Minibinder substitutions against a MoaD/ThiS family protein

The target is an archaeal MoaD/ThiS family protein: MKIKVKILSGGVKEQNLDVTSESTYEEVLESLHINPEIVLVFRGGNPVPLDEKVTPDNVEILRVVTGG

The starting minibinder is: MAIMKRKLKNLIRKVIKFLDDEDLREDLEFVLKKVDKLNEREVLKAFKWATEILEDFFSEEEIISGGFVPDIIVDSKGNEYPFWVVKGQ

The two are predicted to dock like this:
């Protein structure tokens, strides 16, 4: 399964990832080497719990830290 | 949770007016529009973020003069978090 991930914060970075249907959003963050405690994750503009299994939809990750 | 979200929305609104950073203001505005949909963990992350912005850009005296006061936000498990909130809300 492929998802498109947009990282928001000081510019937009996009990438496509191959994930299993068993992957959670937290596991996607870990694969990107992103600390889940410093981000908010959205799917179609709605916040999504990190323990939810991914769907084949676009994902927005916003870094919620200072010093960017 | 409604009280916590109201405090968060007020905090973000006032921080937006305080900042001179367009990219950070845009990010805060994005989150402000979503506060009512956030779960508790996400609300706490946003509180921490807005608090850190204030502390990174301003001295404590400037923050107090700007109309913020320290508060203890308590989550559903009883954990306590020191955050800034808008004075007199």
């Amino acid at each position: 399964m492929k998802i498109k991930v947009k990282i928001l914060s000081g510019g937009v970075k996009e990438q496509n990832l191959d994930v299993t249907s068993e992957s959670t959003y937290e596991e996607v963050l870990e694969s990107l080497h992103i600390n889940p405690e410093i981000v908010l994750v959205f799917r179609g503009g709605n916040p999504v719990p990190l323990d939810e299994k991914v769907t084949p939809d676009n994902v927005e990750i916003l870094r919620v830290v200072t010093g960017g | 949770m409604a009280i916590m979200k109201r405090k968060l929305k007020n905090l973000i609104r006032k921080v937006i007016k305080f900042l001179d950073d367009e990219d950070l203001r845009e990010d805060l505005e994005f989150v402000l529009k979503k506060v009512d949909k956030l779960n508790e963990r996400e609300v706490l992350k946003a509180f921490k973020w807005a608090t850190e912005i204030l502390e990174d850009f301003f001295s404590e005296e400037e923050i107090i003069s700007g109309g913020f006061v320290p508060d203890i936000i308590v989550d559903s498990k009883g954990n306590e978090y020191p955050f800034w909130v808008v004075k007199g809300q």

All structures and binding effects here are predicted, not measured, and may be mistaken.

What does E52Q do in the binder's third helix, where Glu52 only grazes target Thr66? Predicted affinity is about unchanged, so the starting design remains the parent, the best design so far, from which each mutant is made. Gln52 brushes target Val64, Val65 and Thr66, and removing the charge seems to matter little.

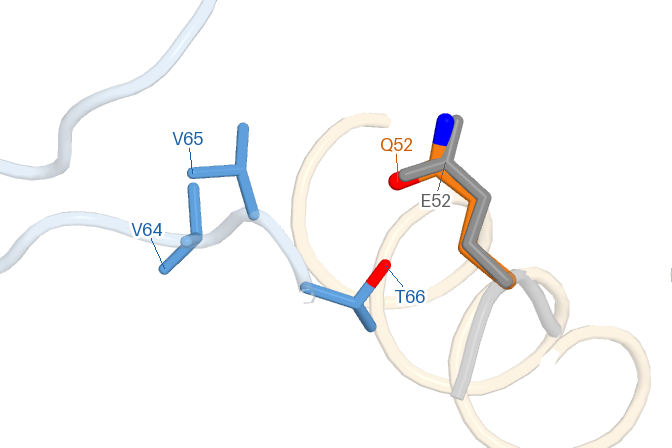
E52Q near target Val64, Val65 and Thr66, with the old side chain gray, the new one orange and target residues blue. In every panel, a dashed line is a polar contact in that particular model; only those that persist from model to model count as bonds in the text.

Binder Trp49, also in helix 3, rests against target Val64 and Val65, so how does W49Y fare? It is predicted to be harmless, but no better, and the parent stays. Tyr49 meets both valines, while binder Val31 shifts from target Leu40 to Leu62 and binder Leu38 reaches target Phe42. Another large aromatic ring can apparently cover this nonpolar patch.

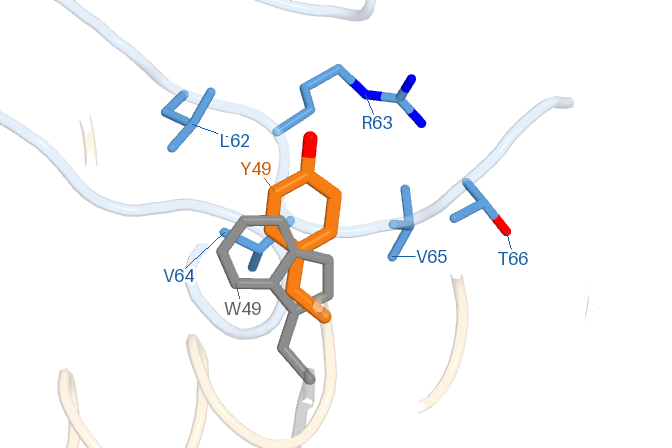
W49Y beside the target stretch from Leu62 to Thr66.

In helix 2, binder Phe30 lies against target Phe42. What comes of adding a hydroxyl with F30Y? The mutant matches the parent in silico and is not kept. Tyr30 retains the aromatic contact and hydrogen bonds to target Glu60, a bond that may only repay the cost of taking both groups away from water.

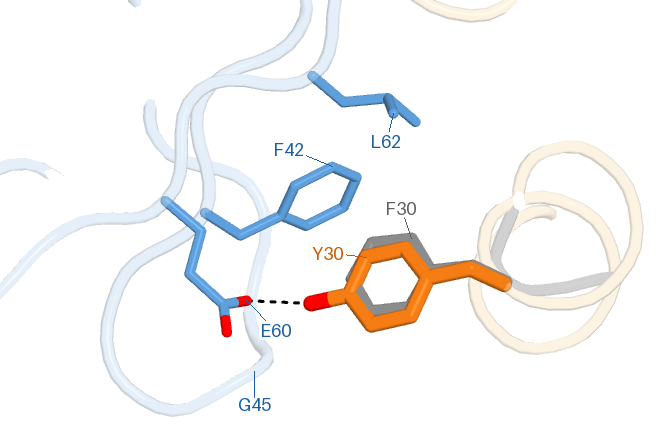
F30Y with target Phe42, Gly45, Glu60 and Leu62.

What happens when R41K replaces binder Arg41, which forms a salt bridge from helix 3 to target Glu37? Predicted affinity holds level, and the parent is retained. Lys41 has no lasting contact with the target, which suggests that the bridge contributes little.

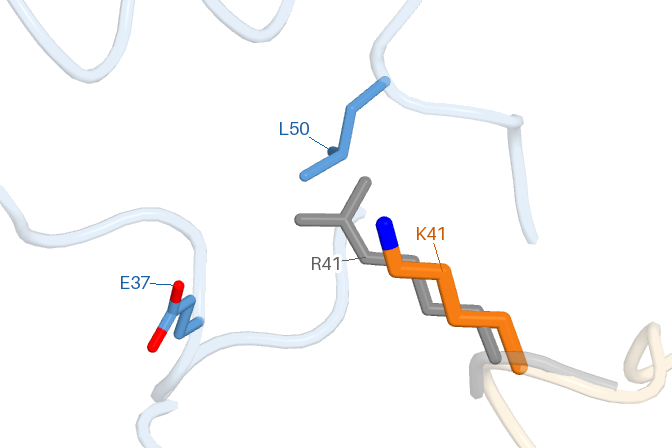
R41K with target Glu37 and Leu50.

A turn further along, binder Lys45 hydrogen bonds to the backbone of target Pro36 and Val39 and leans on target Glu37 and Leu40. How does K45Y compare? Predicted affinity is far lower, and Lys45 stays. The mutant cannot be placed reliably on the target, so its contacts are unknown. A rigid ring may fit poorly where a slender, flexible chain brings an amine to backbone carbonyls.

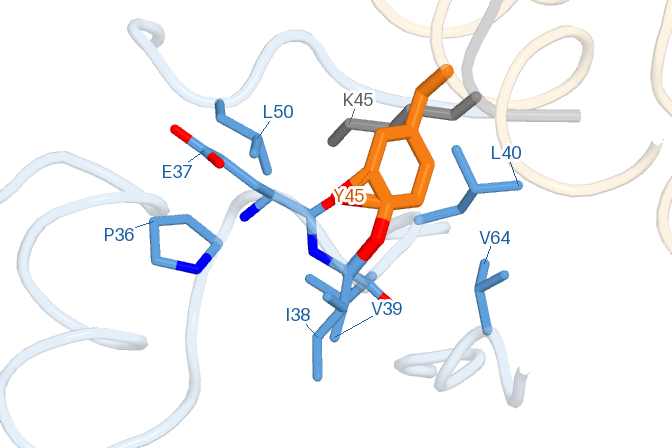
K45Y with target Pro36, Glu37, Val39 and Leu40.

Binder Asp23, in helix 2, makes no consistent target contact. What follows when D23G removes its side chain? The mutant outperforms the parent in silico and takes its place. Gly23 lightly touches target Gly10, binder Val31 moves from target Leu40 to Leu62, and binder Leu38 gains target Phe42. Those last shifts also accompany the neutral W49Y, so the likelier explanation is that glycine leaves room for the target's loop.

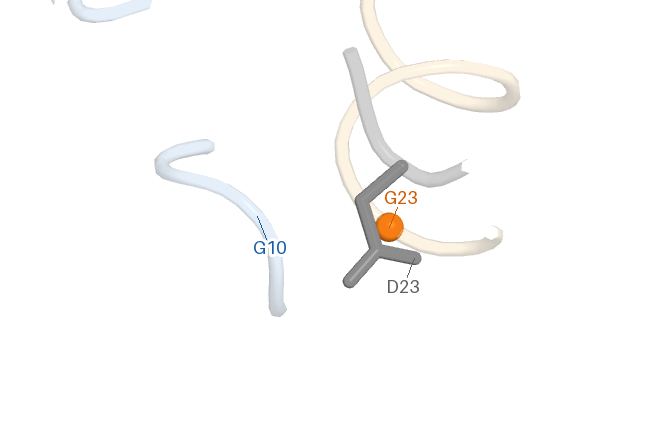
D23G beside target Gly10.

In this new parent, Asp27 of helix 2 sits against target Leu8 and Leu62 and hydrogen bonds to the backbone of target Gly10. What is the effect of D27Y? It is predicted to be very harmful and is dropped. No dependable binding arrangement emerges, perhaps because the ring crowds the site and cannot reproduce the backbone bond.

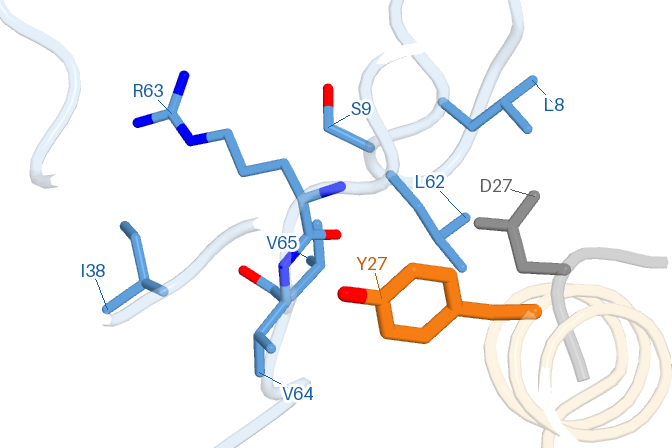
D27Y with target Leu8, Ser9, Leu62 and nearby residues.

Binder Trp49 now covers target Leu62, Val64 and Val65. Where does W49I leave the design? Predicted affinity is lower, so tryptophan remains. Ile49 touches target Leu40 and Val64, and binder Ile53 and Asp56 lose their contacts with target Thr66. Although binder Leu24 and Asp27 gain contacts with the target's Ser9–Gly10 loop, these apparently do not make up for the smaller side chain.

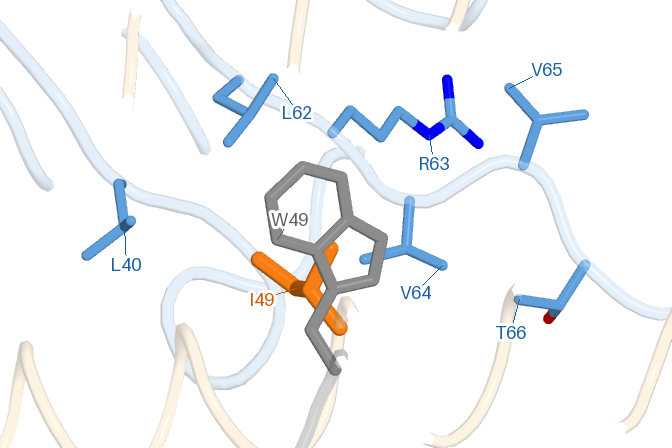
W49I with target Leu40 and Leu62 through Thr66.

Binder Glu52 skims target Val64, Val65 and Thr66. What if E52D shortens it while keeping the charge? The substitution is predicted to be helpful and joins D23G in the parent. Asp52 only grazes target Thr66, while binder Asp56 settles against that threonine. Since glutamine made no difference earlier, shorter length may be what counts, though the contacts explain little.

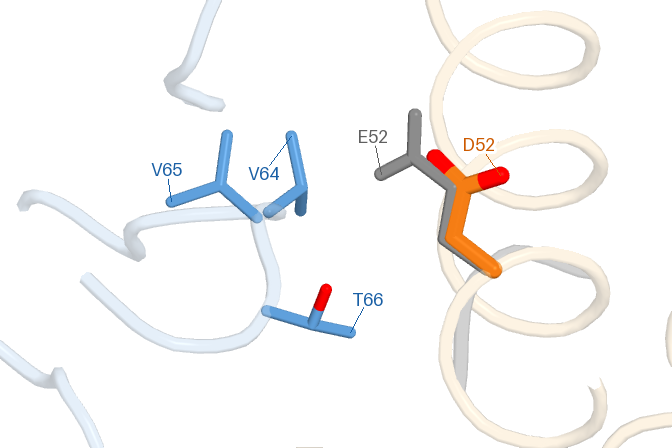
E52D near target Val64, Val65 and Thr66.

How does the charge reversal E42R play out in helix 3, where binder Glu42 rests on target Leu40? The mutant underperforms severely in silico and is set aside. Its position on the target is too uncertain to read contacts from, and either the added bulk or the positive charge could be responsible.

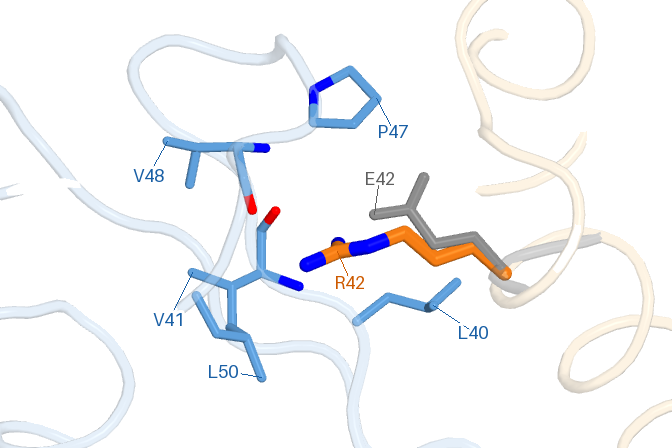
E42R laid onto the parent's pose, with target Leu40, Val41, Pro47, Val48 and Leu50.

Late in helix 3, binder Asp56 sits against target Thr66. What does D56H change? Predicted affinity is lower, and the parent keeps aspartate. His56 still meets the threonine, while binder Asp27 loses contact with target Leu8. A small carboxylate may suit the threonine's hydroxyl better, but the local contacts do not settle this.

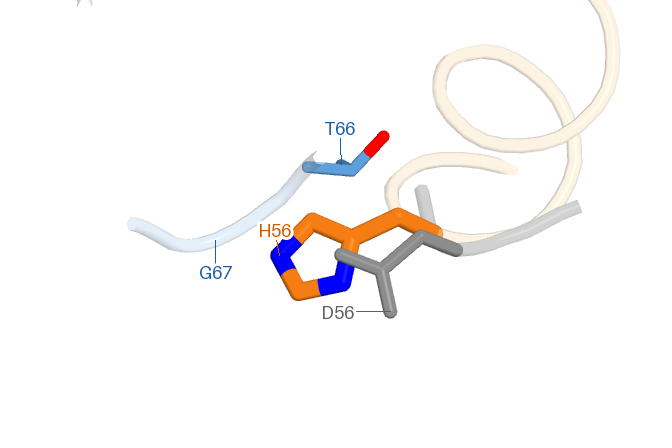
D56H with target Thr66 and Gly67.

Binder Ala46, in helix 3, has no regular partner on the target. What does the larger side chain of A46V bring? Predicted affinity is far higher, and this mutant becomes the parent. Val46 itself only brushes target Leu40 and Val64, but binder Leu38 now meets target Leu40 and binder Asp52 meets target Thr66. Binder Lys45 trades its bonds to target Pro36 and Val39, and its packing against Glu37, for a bond to the Glu37 backbone. The valine plausibly fills a gap beside nonpolar target residues and adjusts how the helix sits.

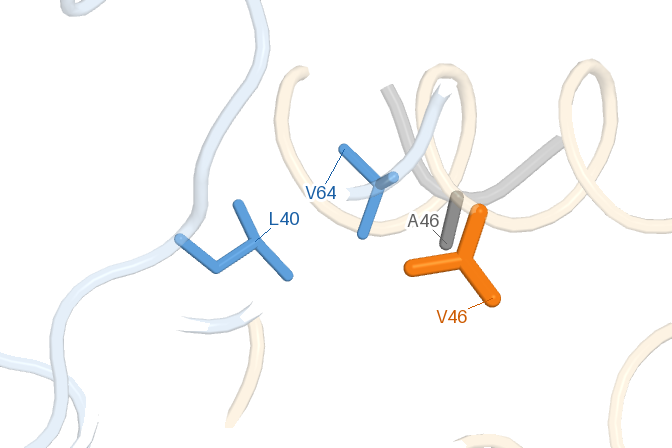
A46V with target Leu40 and Val64.

Back in helix 2, binder Lys34 touches target Phe42 and Gly45 and hydrogen bonds to that glycine's backbone. How does K34S perform? It is predicted to be harmless, with no gain to carry forward. Ser34 preserves the backbone bond and the phenylalanine contact, so length and positive charge appear dispensable here.

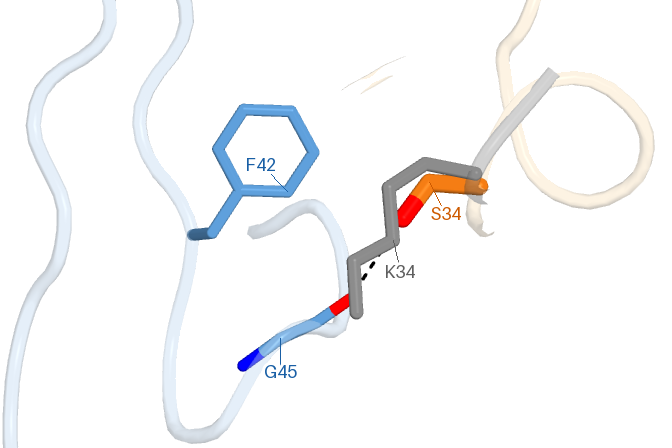
K34S with target Phe42 and Gly45.

What about E42Q, which neutralizes binder Glu42 where it lies on target Leu40? This mutant underperforms in silico and is not adopted. Gln42 touches the same leucine, so the contacts offer no explanation. Taken with the larger loss for arginine, the result suggests a preference for negative charge, possibly through interactions with the binder's own nearby basic residues.

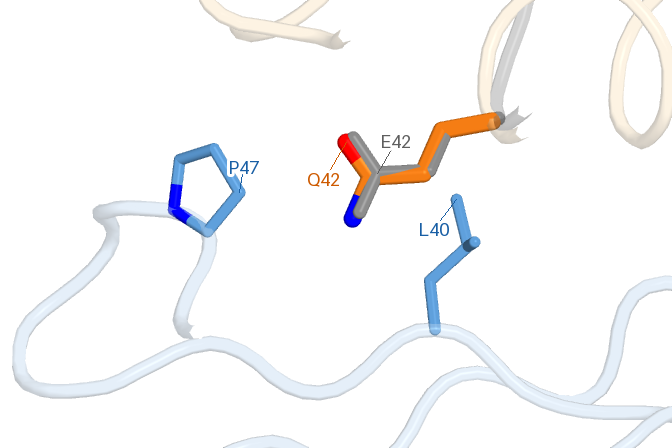
E42Q with target Leu40 and Pro47.

Binder Asp27 touches two target leucines, Leu8 and Leu62, while bonding to the backbone of target Gly10. What happens with the similarly shaped but nonpolar side chain of D27L? Predicted affinity is much lower, and the parent stands. Leu27 contacts both leucines and target Ser9 but cannot make the hydrogen bond. Binder Phe30 loses target Leu8 and Glu60, and binder Lys34 no longer lies against target Gly45, although binder Lys45 regains its earlier contacts. The missing bond probably helps to position helix 2.

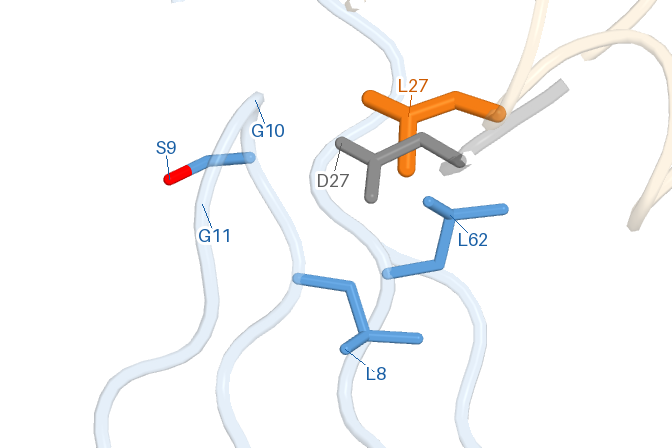
D27L with target Leu8 through Gly11 and Leu62.

How does W49L do in place of the binder tryptophan that spans target Leu62, Val64 and Val65? The substitution is predicted to be harmful and is left out. Leu49 reaches only Val64. Binder Leu24 gains target Gly10, but binder Leu38 and Asp56 lose their packing against target Leu40 and Thr66, respectively. As with isoleucine, a nonpolar side chain without a broad ring seems insufficient.

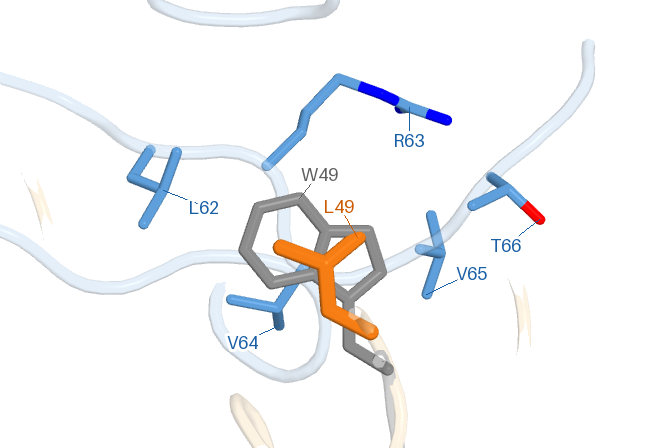
W49L beside target Leu62 through Thr66.

Binder Gly23 lies just within reach of target Gly10 and Gly11. What results from giving it a small polar side chain with G23S? Predicted affinity is lower, so glycine stays. Ser23 presses against target Gly10 and hydrogen bonds to its backbone, while binder Lys45 reverts to its earlier contacts and binder Asp52 loses target Thr66. Serine, like the original aspartate, may prevent the closest fit to this loop, even with an added bond.

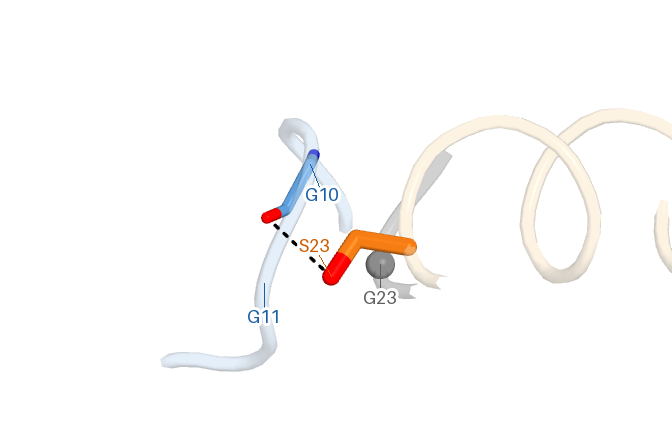
G23S with target Gly10 and Gly11.

And what of W49V, at the binder position that covers target Leu62, Val64 and Val65? It underperforms by a wide margin in silico and is discarded. Val49 touches only Val64, binder Leu38 loses target Leu40, and binder Lys45 switches its backbone bond from target Glu37 to Val39. Valine is the smallest residue tried here and shows the largest loss, consistent with a need for broad coverage.

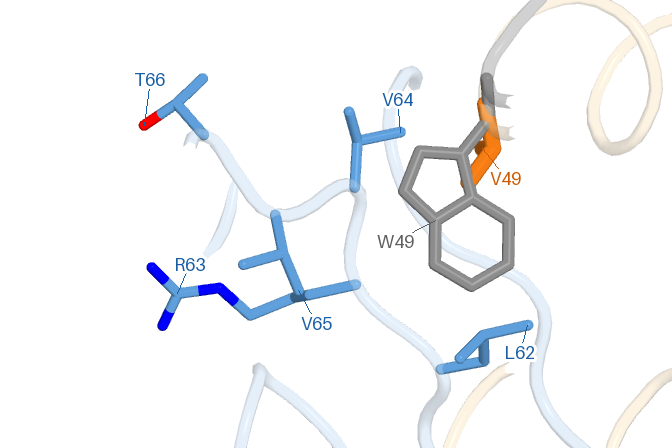
W49V beside target Leu62 through Thr66.

What does D27V do where binder Asp27 meets target Leu8 and Leu62 and bonds to the Gly10 backbone? It is predicted to be strongly harmful, leaving the parent unchanged. Val27 keeps both leucine contacts but lacks the bond, and binder Leu38, Lys45 and Asp52 lose contacts with target Leu40, Glu37 and Thr66, respectively. Tyrosine, leucine and valine differ in size yet all fare badly, which points to the loss of the short carboxylate.

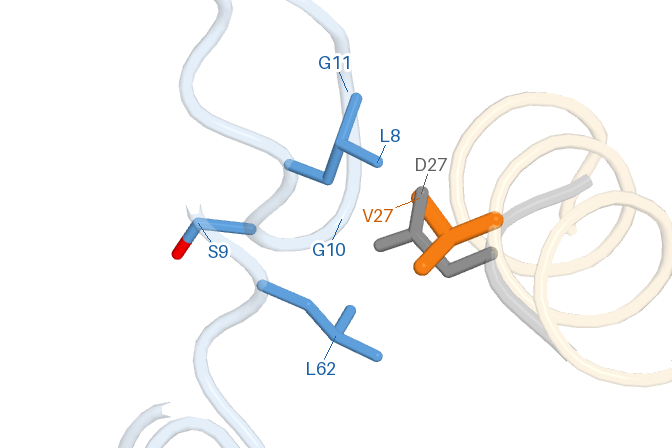
D27V with target Leu8 through Gly11 and Leu62.

The best design overall is D23G/A46V/E52D, with a confidently modelled interface and far higher predicted affinity than the start. Its sequence is: MAIMKRKLKNLIRKVIKFLDDEGLREDLEFVLKKVDKLNEREVLKVFKWATDILEDFFSEEEIISGGFVPDIIVDSKGNEYPFWVVKGQ

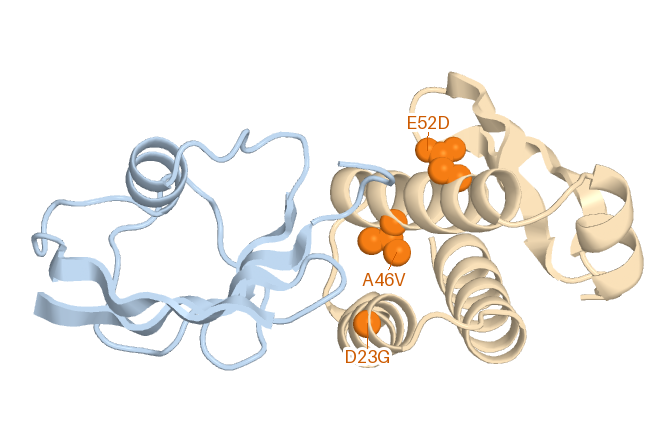
The whole final complex, with the target pale blue, the binder pale orange and side chains that differ from the start as orange spheres.

The predictions favor a binder that covers the target's nonpolar surface at Leu8, Leu40, Phe42, Leu62, Val64 and Val65 while hydrogen bonding to the backbone around it. On the binder, that means aspartate at 27 for the target's Gly10 loop, lysine at 45 for the backbone near target Glu37, and a large aromatic, tryptophan or tyrosine, at 49. Glutamate is preferred at binder position 42 and aspartate at 56. The modelled fit is best with glycine at 23, valine at 46 and the shorter acid at 52. Binder Val31, Lys37, Leu38 and Ile53 also line the interface, but their preferences are untested.

Binder positions 30, 34 and 41 tolerate the substitutions tried, and an extra hydrogen bond does not by itself raise predicted affinity. The predictions argue against hydrophobic replacements at 27, smaller aliphatic side chains at 49, tyrosine at 45, histidine at 56, loss of the negative charge at 42, and even a side chain as small as serine at 23.